# Swapping side chains on a nanobody against a helix-turn-helix protein

The starting design is a 122-residue nanobody resting against helices of its target, an HTH cro/C1-type domain-containing protein from Bacillota.

Target: MIKKNTDIRKAAKDSGVFLWEIADKLGVSEPTVNRYLRKEMSDNQKAKFFAAIEQVKLEHQAETAND

Starting design: QVQLVETGGGLVQAGGSLRLSCAASGNIYSIIMMGWYRQAPGKQRELVAAIAGEDYIVYADSVQGRFTISRDNAKNAVYLQMNSLTPEDTAVYFCNAEAILKSGSSSPADYWGQGTQVTVSS

Co-folded model of the target and the binder:
Amino acid sequence: MIKKNTDIRKAAKDSGVFLWEIADKLGVSEPTVNRYLRKEMSDNQKAKFFAAIEQVKLEHQAETAND
Amino acid sequence: QVQLVETGGGLVQAGGSLRLSCAASGNIYSIIMMGWYRQAPGKQRELVAAIAGEDYIVYADSVQGRFTISRDNAKNAVYLQMNSLTPEDTAVYFCNAEAILKSGSSSPADYWGQGTQVTVSS
């Protein structure tokens, strides 16, 4: 079967961003994020996920730059 | 503050094309996401297309395959190429940016342009 939200899953993986970090930015639990990922999300939901992933990625880069 | 300036709207015949441009300026530390929303009279504002990072792109189903979003990171600009336009595409198009300011807050905020009218005649 085709996995749902493969674009989101690839973005998180390529960015080194864990699902719990996405959950934190969205203000929901990690199980809720897993539930969202089981069904193809709407365009608005995907935009929120991509923004969360990008924000976490930028925070990781800022932390590394300070080391 | 952030200012978003939209250009490229106007009147076009059905089947035609338009290219919208939006540049963000101000005290910006980073841009998380930029995109386009539209609002037709009597309807809610809806997402058209958005881009985060370099290639995390979302399109509304109604524009998939007809519209292309792109960005120029050096200019903090986003573009929307709109092809095969129909009267249903008539709306005010708003540029949106989710950004973090240099002024100390690490929390992103949304900024909006004033909108540009796109009218598609039959």

Numbering runs sequentially along each chain. From CDR1, Ile32 packs on target Ala51, Glu54 and Gln55, and Met33 on Ala47 and Ala51. From CDR2, Ala52, Tyr56 and Val58 gather around target Phe50, while CDR3's Pro108 meets Gln55. Framework Leu47 lies against target Asp43 and Asn44, and Asp61 makes a backbone hydrogen bond to Asp43 despite their like charges.

All structures and binding effects here are a model's predictions, not measurements. Swapped residues are always the nanobody's, and the residues they touch are the target's. Each trial is compared with the current lead, initially the starting design.

## Trial 1

Problem: Ser30 grazes Leu58, Gly53 grazes Glu54, and Tyr56 packs on Ala11, Phe50 and Ile53 while hydrogen-bonding to Ser15. What follows from Ser30 to Thr, Gly53 to Gln and Tyr56 to Ile?

Solution: Computed binding goes down sharply, leaving no reliable pose. Isoleucine cannot make tyrosine's hydrogen bond, but glutamine crowding the target is also a plausible cause.

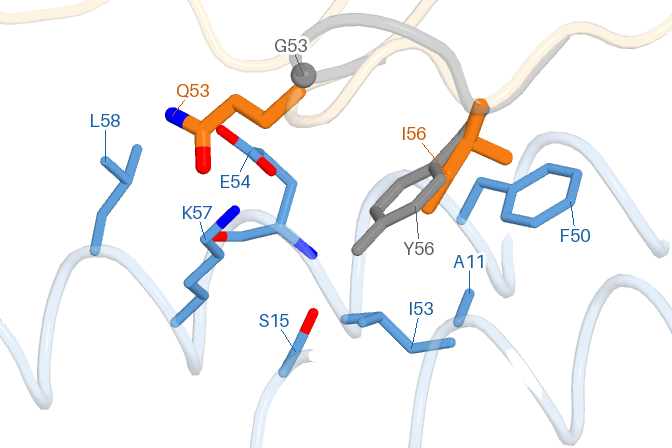
Tyr56 to Ile and Gly53 to Gln, overlaid near Phe50 and Glu54, with old side chains gray, new ones orange and target residues blue. Throughout, dashed lines are the polar contacts of just the one model drawn; the text follows the consensus of the predictions, so the two can differ.

## Trial 2

Problem: Ser30 skims Leu58, Ala52 packs on Phe50, and Pro108 on Gln55. How do Ser30 to Trp, Ala52 to Gly and Pro108 to Asp fare?

Solution: They are predicted to be very damaging, and placement becomes uncertain. Glycine removes a methyl group from beside Phe50, which may weaken nonpolar packing.

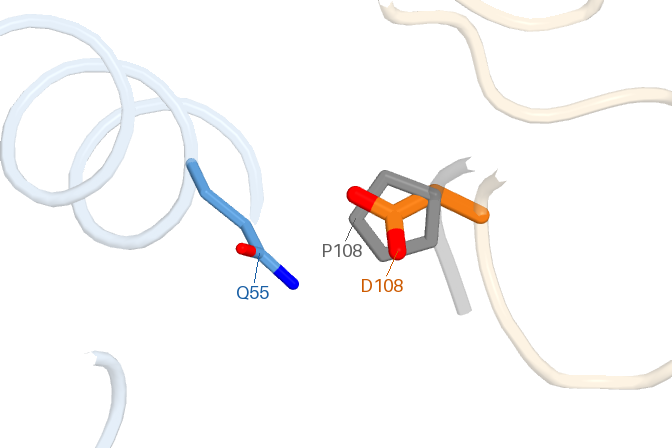
Pro108 to Asp, overlaid beside Gln55.

## Trial 3

Problem: Ile32 meets Ala51, Glu54 and Gln55; Val58 meets Asp43, Lys46, Ala47 and Phe50. Gly53 and Ser106 brush Glu54 and Gln55, respectively. What about Ile32 to Tyr, Gly53 to Arg, Val58 to Pro and Ser106 to Arg?

Solution: The calculation strongly disfavors them and finds no convincing pose. Tyrosine may be too bulky, and proline could distort the nanobody's backbone.

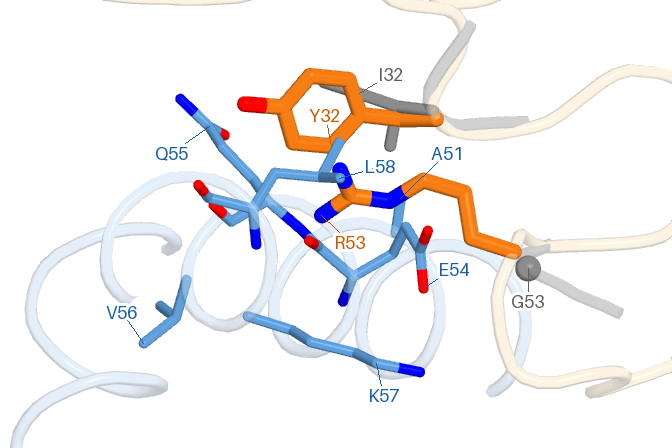
Ile32 to Tyr and Gly53 to Arg, overlaid near Ala51, Glu54 and Gln55.

## Trial 4

Problem: Ile32 sits on Ala51, Glu54 and Gln55, while Ser30 skims Leu58 and Ser106 skims Gln55. What do Ser30 to Asn, Ile32 to Leu and Ser106 to Leu do?

Solution: Computed binding falls steeply, with no dependable pose. Leucine matches isoleucine's size but branches farther from the backbone, so shape may matter at 32.

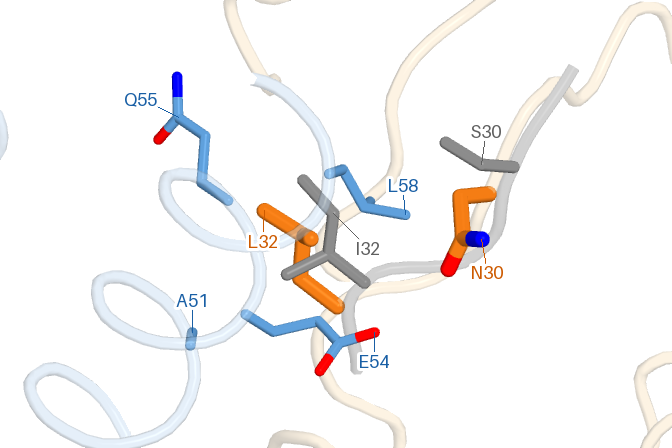
Ile32 to Leu and Ser30 to Asn near Ala51, Glu54, Gln55 and Leu58.

## Trial 5

Problem: Tyr56 and Val58 both contact Phe50; Ser30 and Gly53 lightly touch Leu58 and Glu54, respectively. How do Ser30 to Trp, Gly53 to Lys, Tyr56 to Trp and Val58 to Gln compare?

Solution: They are predicted to be highly deleterious, and docking is unresolved. All four add bulk, possibly more than the interface accommodates.

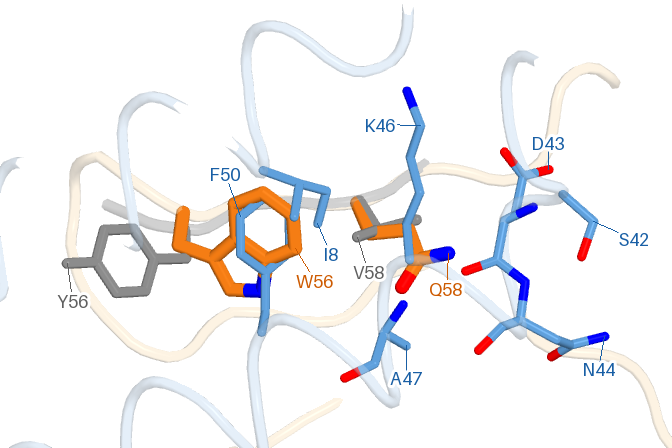
Tyr56 to Trp and Val58 to Gln, overlaid near Asp43, Lys46 and Phe50.

## Trial 6

Problem: In CDR3, Pro108 touches Gln55, while Lys102, Gly104 and Ser105 lack steady contacts. What comes of Lys102 to Arg, Gly104 to Ser, Ser105 to Pro and Pro108 to Val?

Solution: Computed binding drops heavily, and no trustworthy pose emerges. The contacts offer no explanation, though moving a proline could reshape the loop.

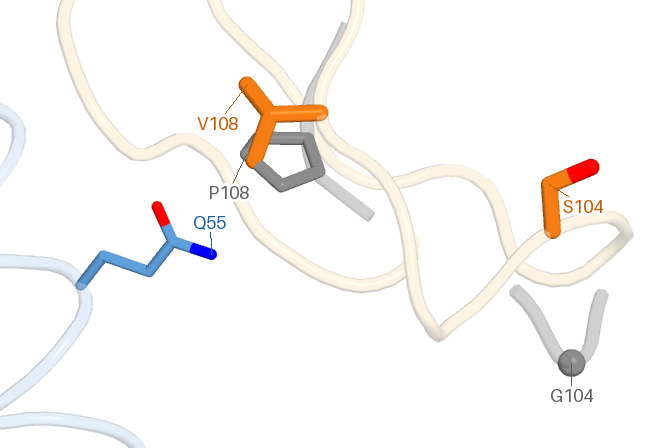
Pro108 to Val and Gly104 to Ser, with Gln55.

## Trial 7

Problem: Ile57, Glu98 and Ser106 just reach Phe50, Ala51 and Gln55, respectively. What about Ile57 to Tyr, Glu98 to His and Ser106 to Leu?

Solution: The set is strongly disfavored by the calculation, with placement uncertain. Such faint original contacts do not explain why.

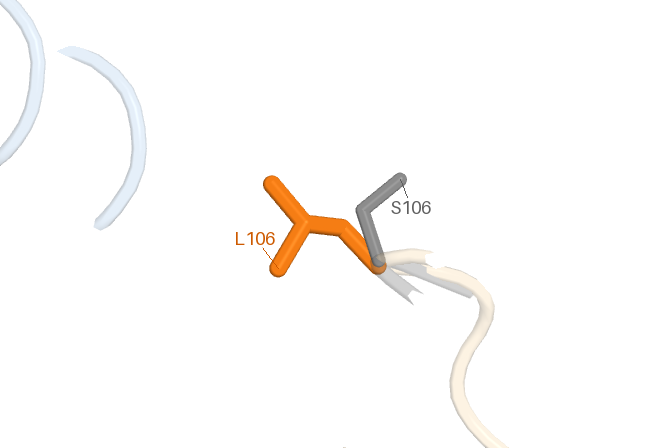
Ser106 to Leu, overlaid, with no target residue close enough to draw.

## Trial 8

Problem: Tyr56 touches Ala11, Ser15, Phe50 and Ile53; Gly53 grazes Glu54, and Ile57 grazes Phe50. What follows from Gly53 to Val, Tyr56 to Val and Ile57 to Ala?

Solution: They are predicted to be severely damaging, leaving no credible pose. Every set replacing Gly53 has lost ground, so CDR2 may need glycine's smallness or flexibility.

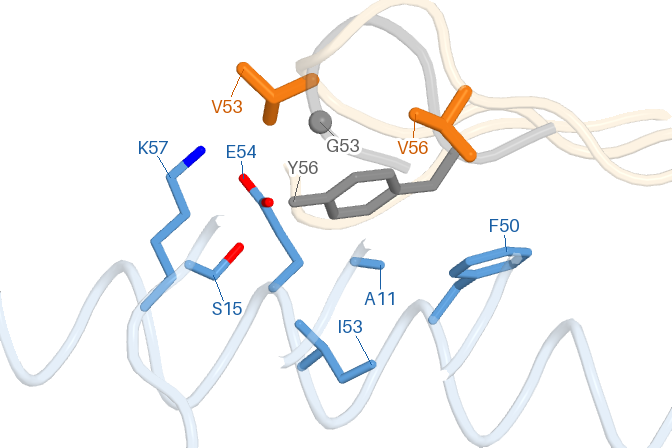
Tyr56 to Val and Gly53 to Val, overlaid near Ser15, Phe50 and Glu54.

## Trial 9

Problem: Ile32 packs on Ala51, Glu54 and Gln55, Val58 spans Asp43 to Phe50, and Glu98 brushes Ala51. How do Ile32 to Lys, Val58 to His and Glu98 to Leu fare?

Solution: Computed binding goes far down, without a settled pose. Lysine might pair with Glu54, but its charge probably suits Ala51's nonpolar surface poorly.

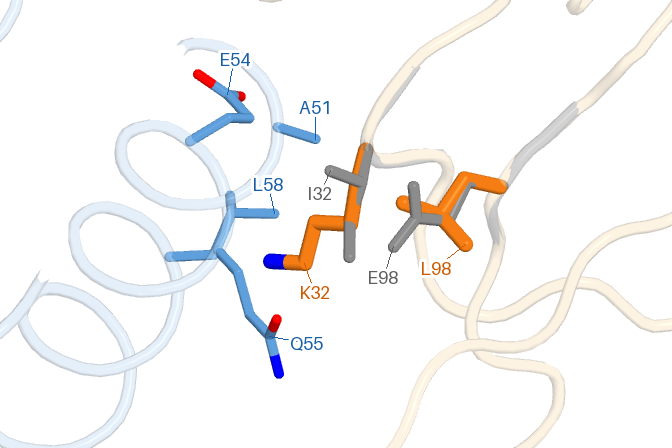
Ile32 to Lys and Glu98 to Leu, overlaid near Ala51, Glu54 and Gln55.

## Trial 10

Problem: Ser30 skims Leu58, Tyr56 and Val58 share Phe50, and Pro108 meets Gln55. What do Ser30 to Ala, Tyr56 to Arg, Val58 to Asp and Pro108 to Lys do?

Solution: The calculation heavily disfavors them and cannot place the nanobody reliably. Burying charges around Phe50 may be costly, and Asp58 could repel target Asp43.

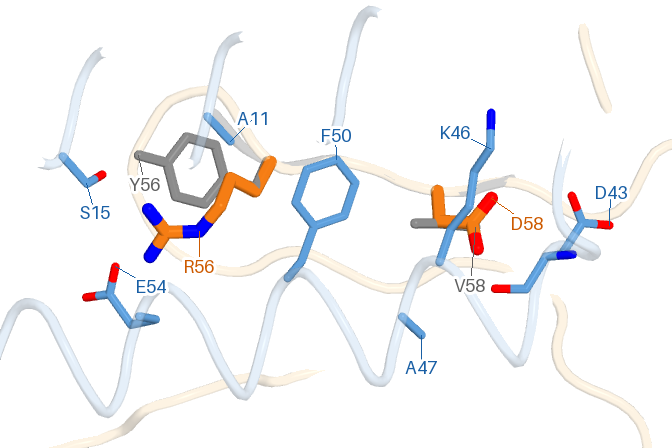
Tyr56 to Arg and Val58 to Asp, overlaid near Asp43, Lys46 and Phe50.

## Trial 11

Problem: Glu98 grazes Ala51, Leu101 has no steady partner, and Pro108 packs on Gln55. What about Glu98 to Asp, Leu101 to Ser and Pro108 to Ile?

Solution: They are predicted to be deleterious, and the pose changes. Asp98 packs against and hydrogen-bonds to Tyr36 and forms a salt bridge with Lys48. Ile108 meets Arg35 and Tyr36, while Ser101 stays free. These contacts apparently do not compensate for leaving the original arrangement.

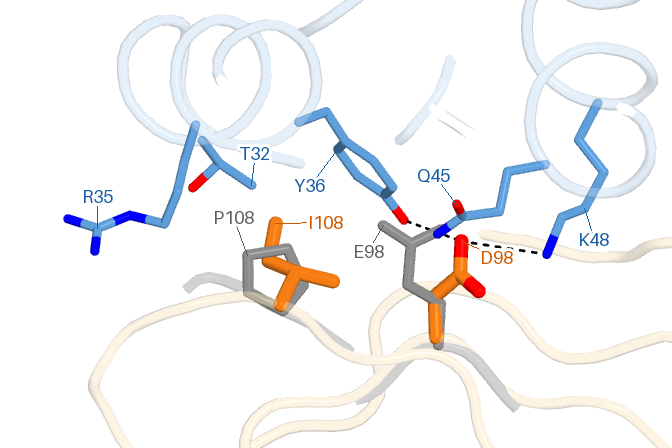
Pro108 to Ile and Glu98 to Asp near Arg35, Tyr36 and Lys48, with the earlier nanobody overlaid on the variant's pose.

## Trial 12

Problem: Ile32 contacts Ala51, Glu54 and Gln55, Glu98 brushes Ala51, and Pro108 touches Gln55. What comes of Ile32 to Val, Glu98 to Leu and Pro108 to Val?

Solution: Computed binding goes up, and this becomes the current lead. All three positions keep their partners, Met33 gains Phe50, and Asp61's charge no longer sits near Asp43. A trimmer Val32 and uncharged Leu98 may seat better. Leu98 and Val108 also appeared in losing sets, so context seems important.

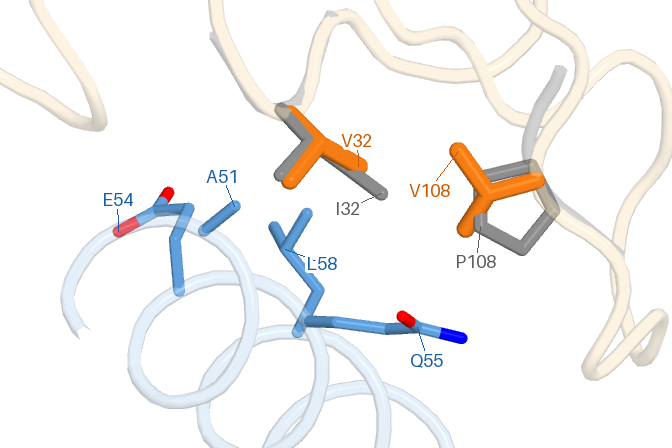
Ile32 to Val and Pro108 to Val near Ala51, Glu54 and Gln55.

## Trial 13

Problem: Met33 and Val58 both touch Ala47 and Phe50, Tyr59 skims Asp43, and Val108 meets Gln55. How do Met33 to Val, Val58 to Met, Tyr59 to Asn and Val108 to His compare?

Solution: They are predicted to be very damaging, with no reliable pose. Valine may fall short at 33, while methionine may crowd 58.

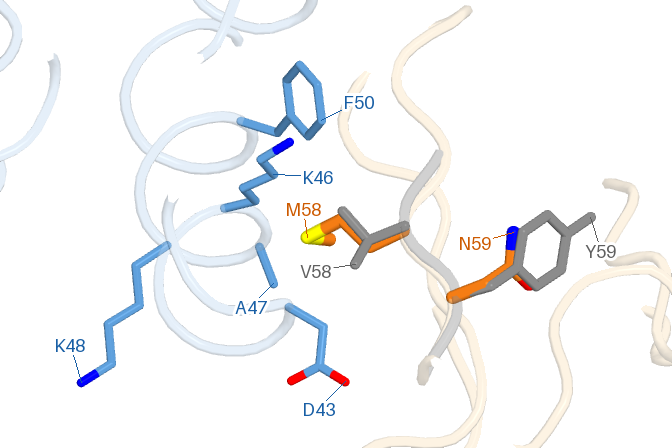
Val58 to Met and Tyr59 to Asn, overlaid near Asp43, Lys46 and Phe50.

## Trial 14

Problem: Tyr29 lacks steady contacts, Tyr56 touches Ala11, Ser15 and Phe50, and Val58 touches Asp43, Lys46, Ala47 and Phe50. What follows from Tyr29 to Arg, Tyr56 to Asn and Val58 to Ala?

Solution: They are predicted to be advantageous and join the current lead. Arg29 stays free, Asn56 retains only Phe50, and Ala58 only Ala47. The Ser15 hydrogen bond thus appears dispensable. Fewer contacts do not explain the gain, though smaller side chains might ease crowding.

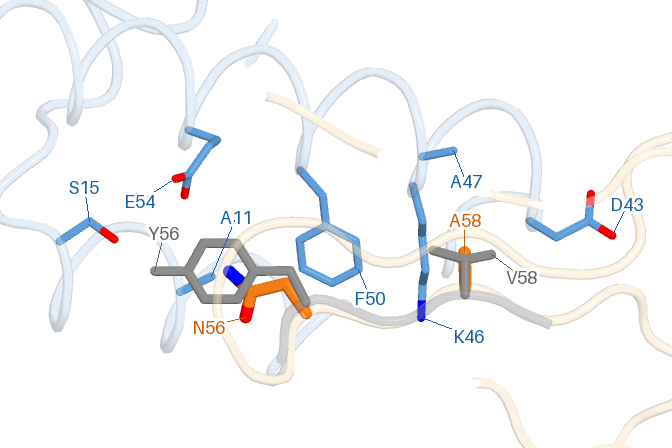
Tyr56 to Asn and Val58 to Ala near Ser15, Ala47 and Phe50.

## Trial 15

Problem: Val32 and Met33 share Ala51, Ile57 grazes Phe50, and Ala58 packs on Ala47. What do Val32 to Thr, Met33 to Leu, Ile57 to Val and Ala58 to Gly do?

Solution: Computed binding plunges, and the pose becomes uncertain. Threonine adds polarity and glycine removes a packing methyl, so useful nonpolar contact may be lost.

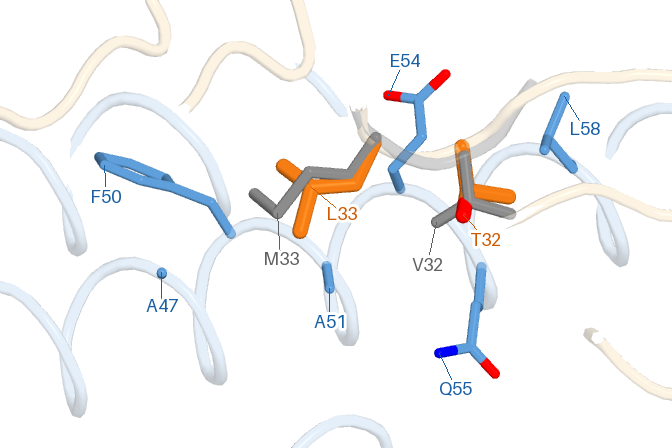
Val32 to Thr and Met33 to Leu, overlaid near Ala47, Phe50 and Ala51.

## Trial 16

Problem: Tyr59 brushes Asp43; Lys102, Gly104 and Ser105 have no steady partners. How do Tyr59 to Lys, Lys102 to Arg, Gly104 to Ser and Ser105 to Pro fare?

Solution: They are favored by the calculation and carried forward. Lys59 only grazes Asp43, the CDR3 trio stays free, Ala58 gains Lys46, and Met33 loses Phe50. Lysine may complement Asp43's charge, though no salt bridge appears. The trio accompanied a loss in trial 6, again suggesting that context matters.

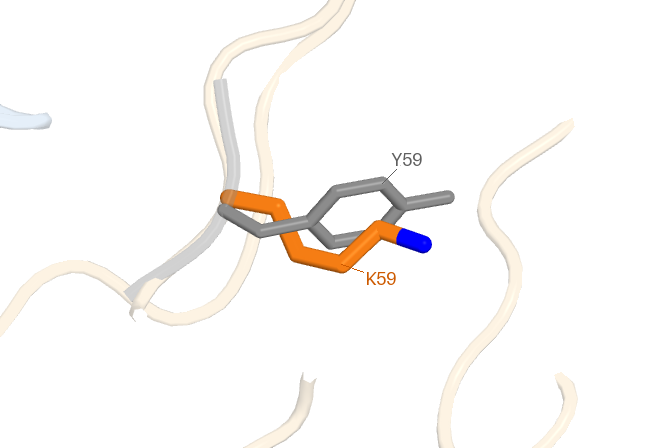
Tyr59 to Lys, with no target residue close enough to draw.

## What this target wants

The best design combines the swaps of trials 12, 14 and 16. Its computed binding is far better than the start's, and its interface is predicted with confidence.

Final design: QVQLVETGGGLVQAGGSLRLSCAASGNIRSIVMMGWYRQAPGKQRELVAAIAGEDNIAKADSVQGRFTISRDNAKNAVYLQMNSLTPEDTAVYFCNALAILRSSPSSVADYWGQGTQVTVSS

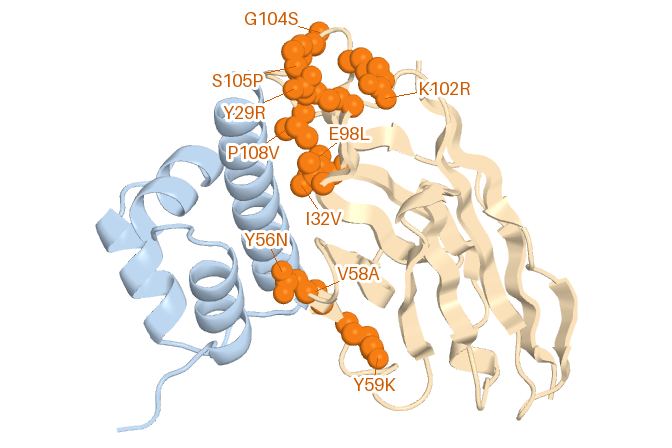
The final complex, with the target pale blue, the nanobody pale orange and changed side chains as orange spheres.

The predictions favor compact, mostly nonpolar packing on the target's helical face. Nanobody Val32 covers target Ala51, Glu54 and Gln55, the long, flexible Met33 reaches Ala47 and Ala51, and Val108 meets Gln55. Small Ala52 and polar Asn56 flank target Phe50, and Ala58 fits against Lys46 and Ala47. At the edges, nanobody Leu47 covers Asp43 and Asn44, and Ser30 meets Leu58.

The calculation disfavors sets that replace Ser30, Met33 or Gly53, put bulk or charge at 32, 56, 58 or 108, or strip 52 or 58 down to glycine. Because swaps always come in groups, these preferences remain inferences, and no single swap can take the credit or blame.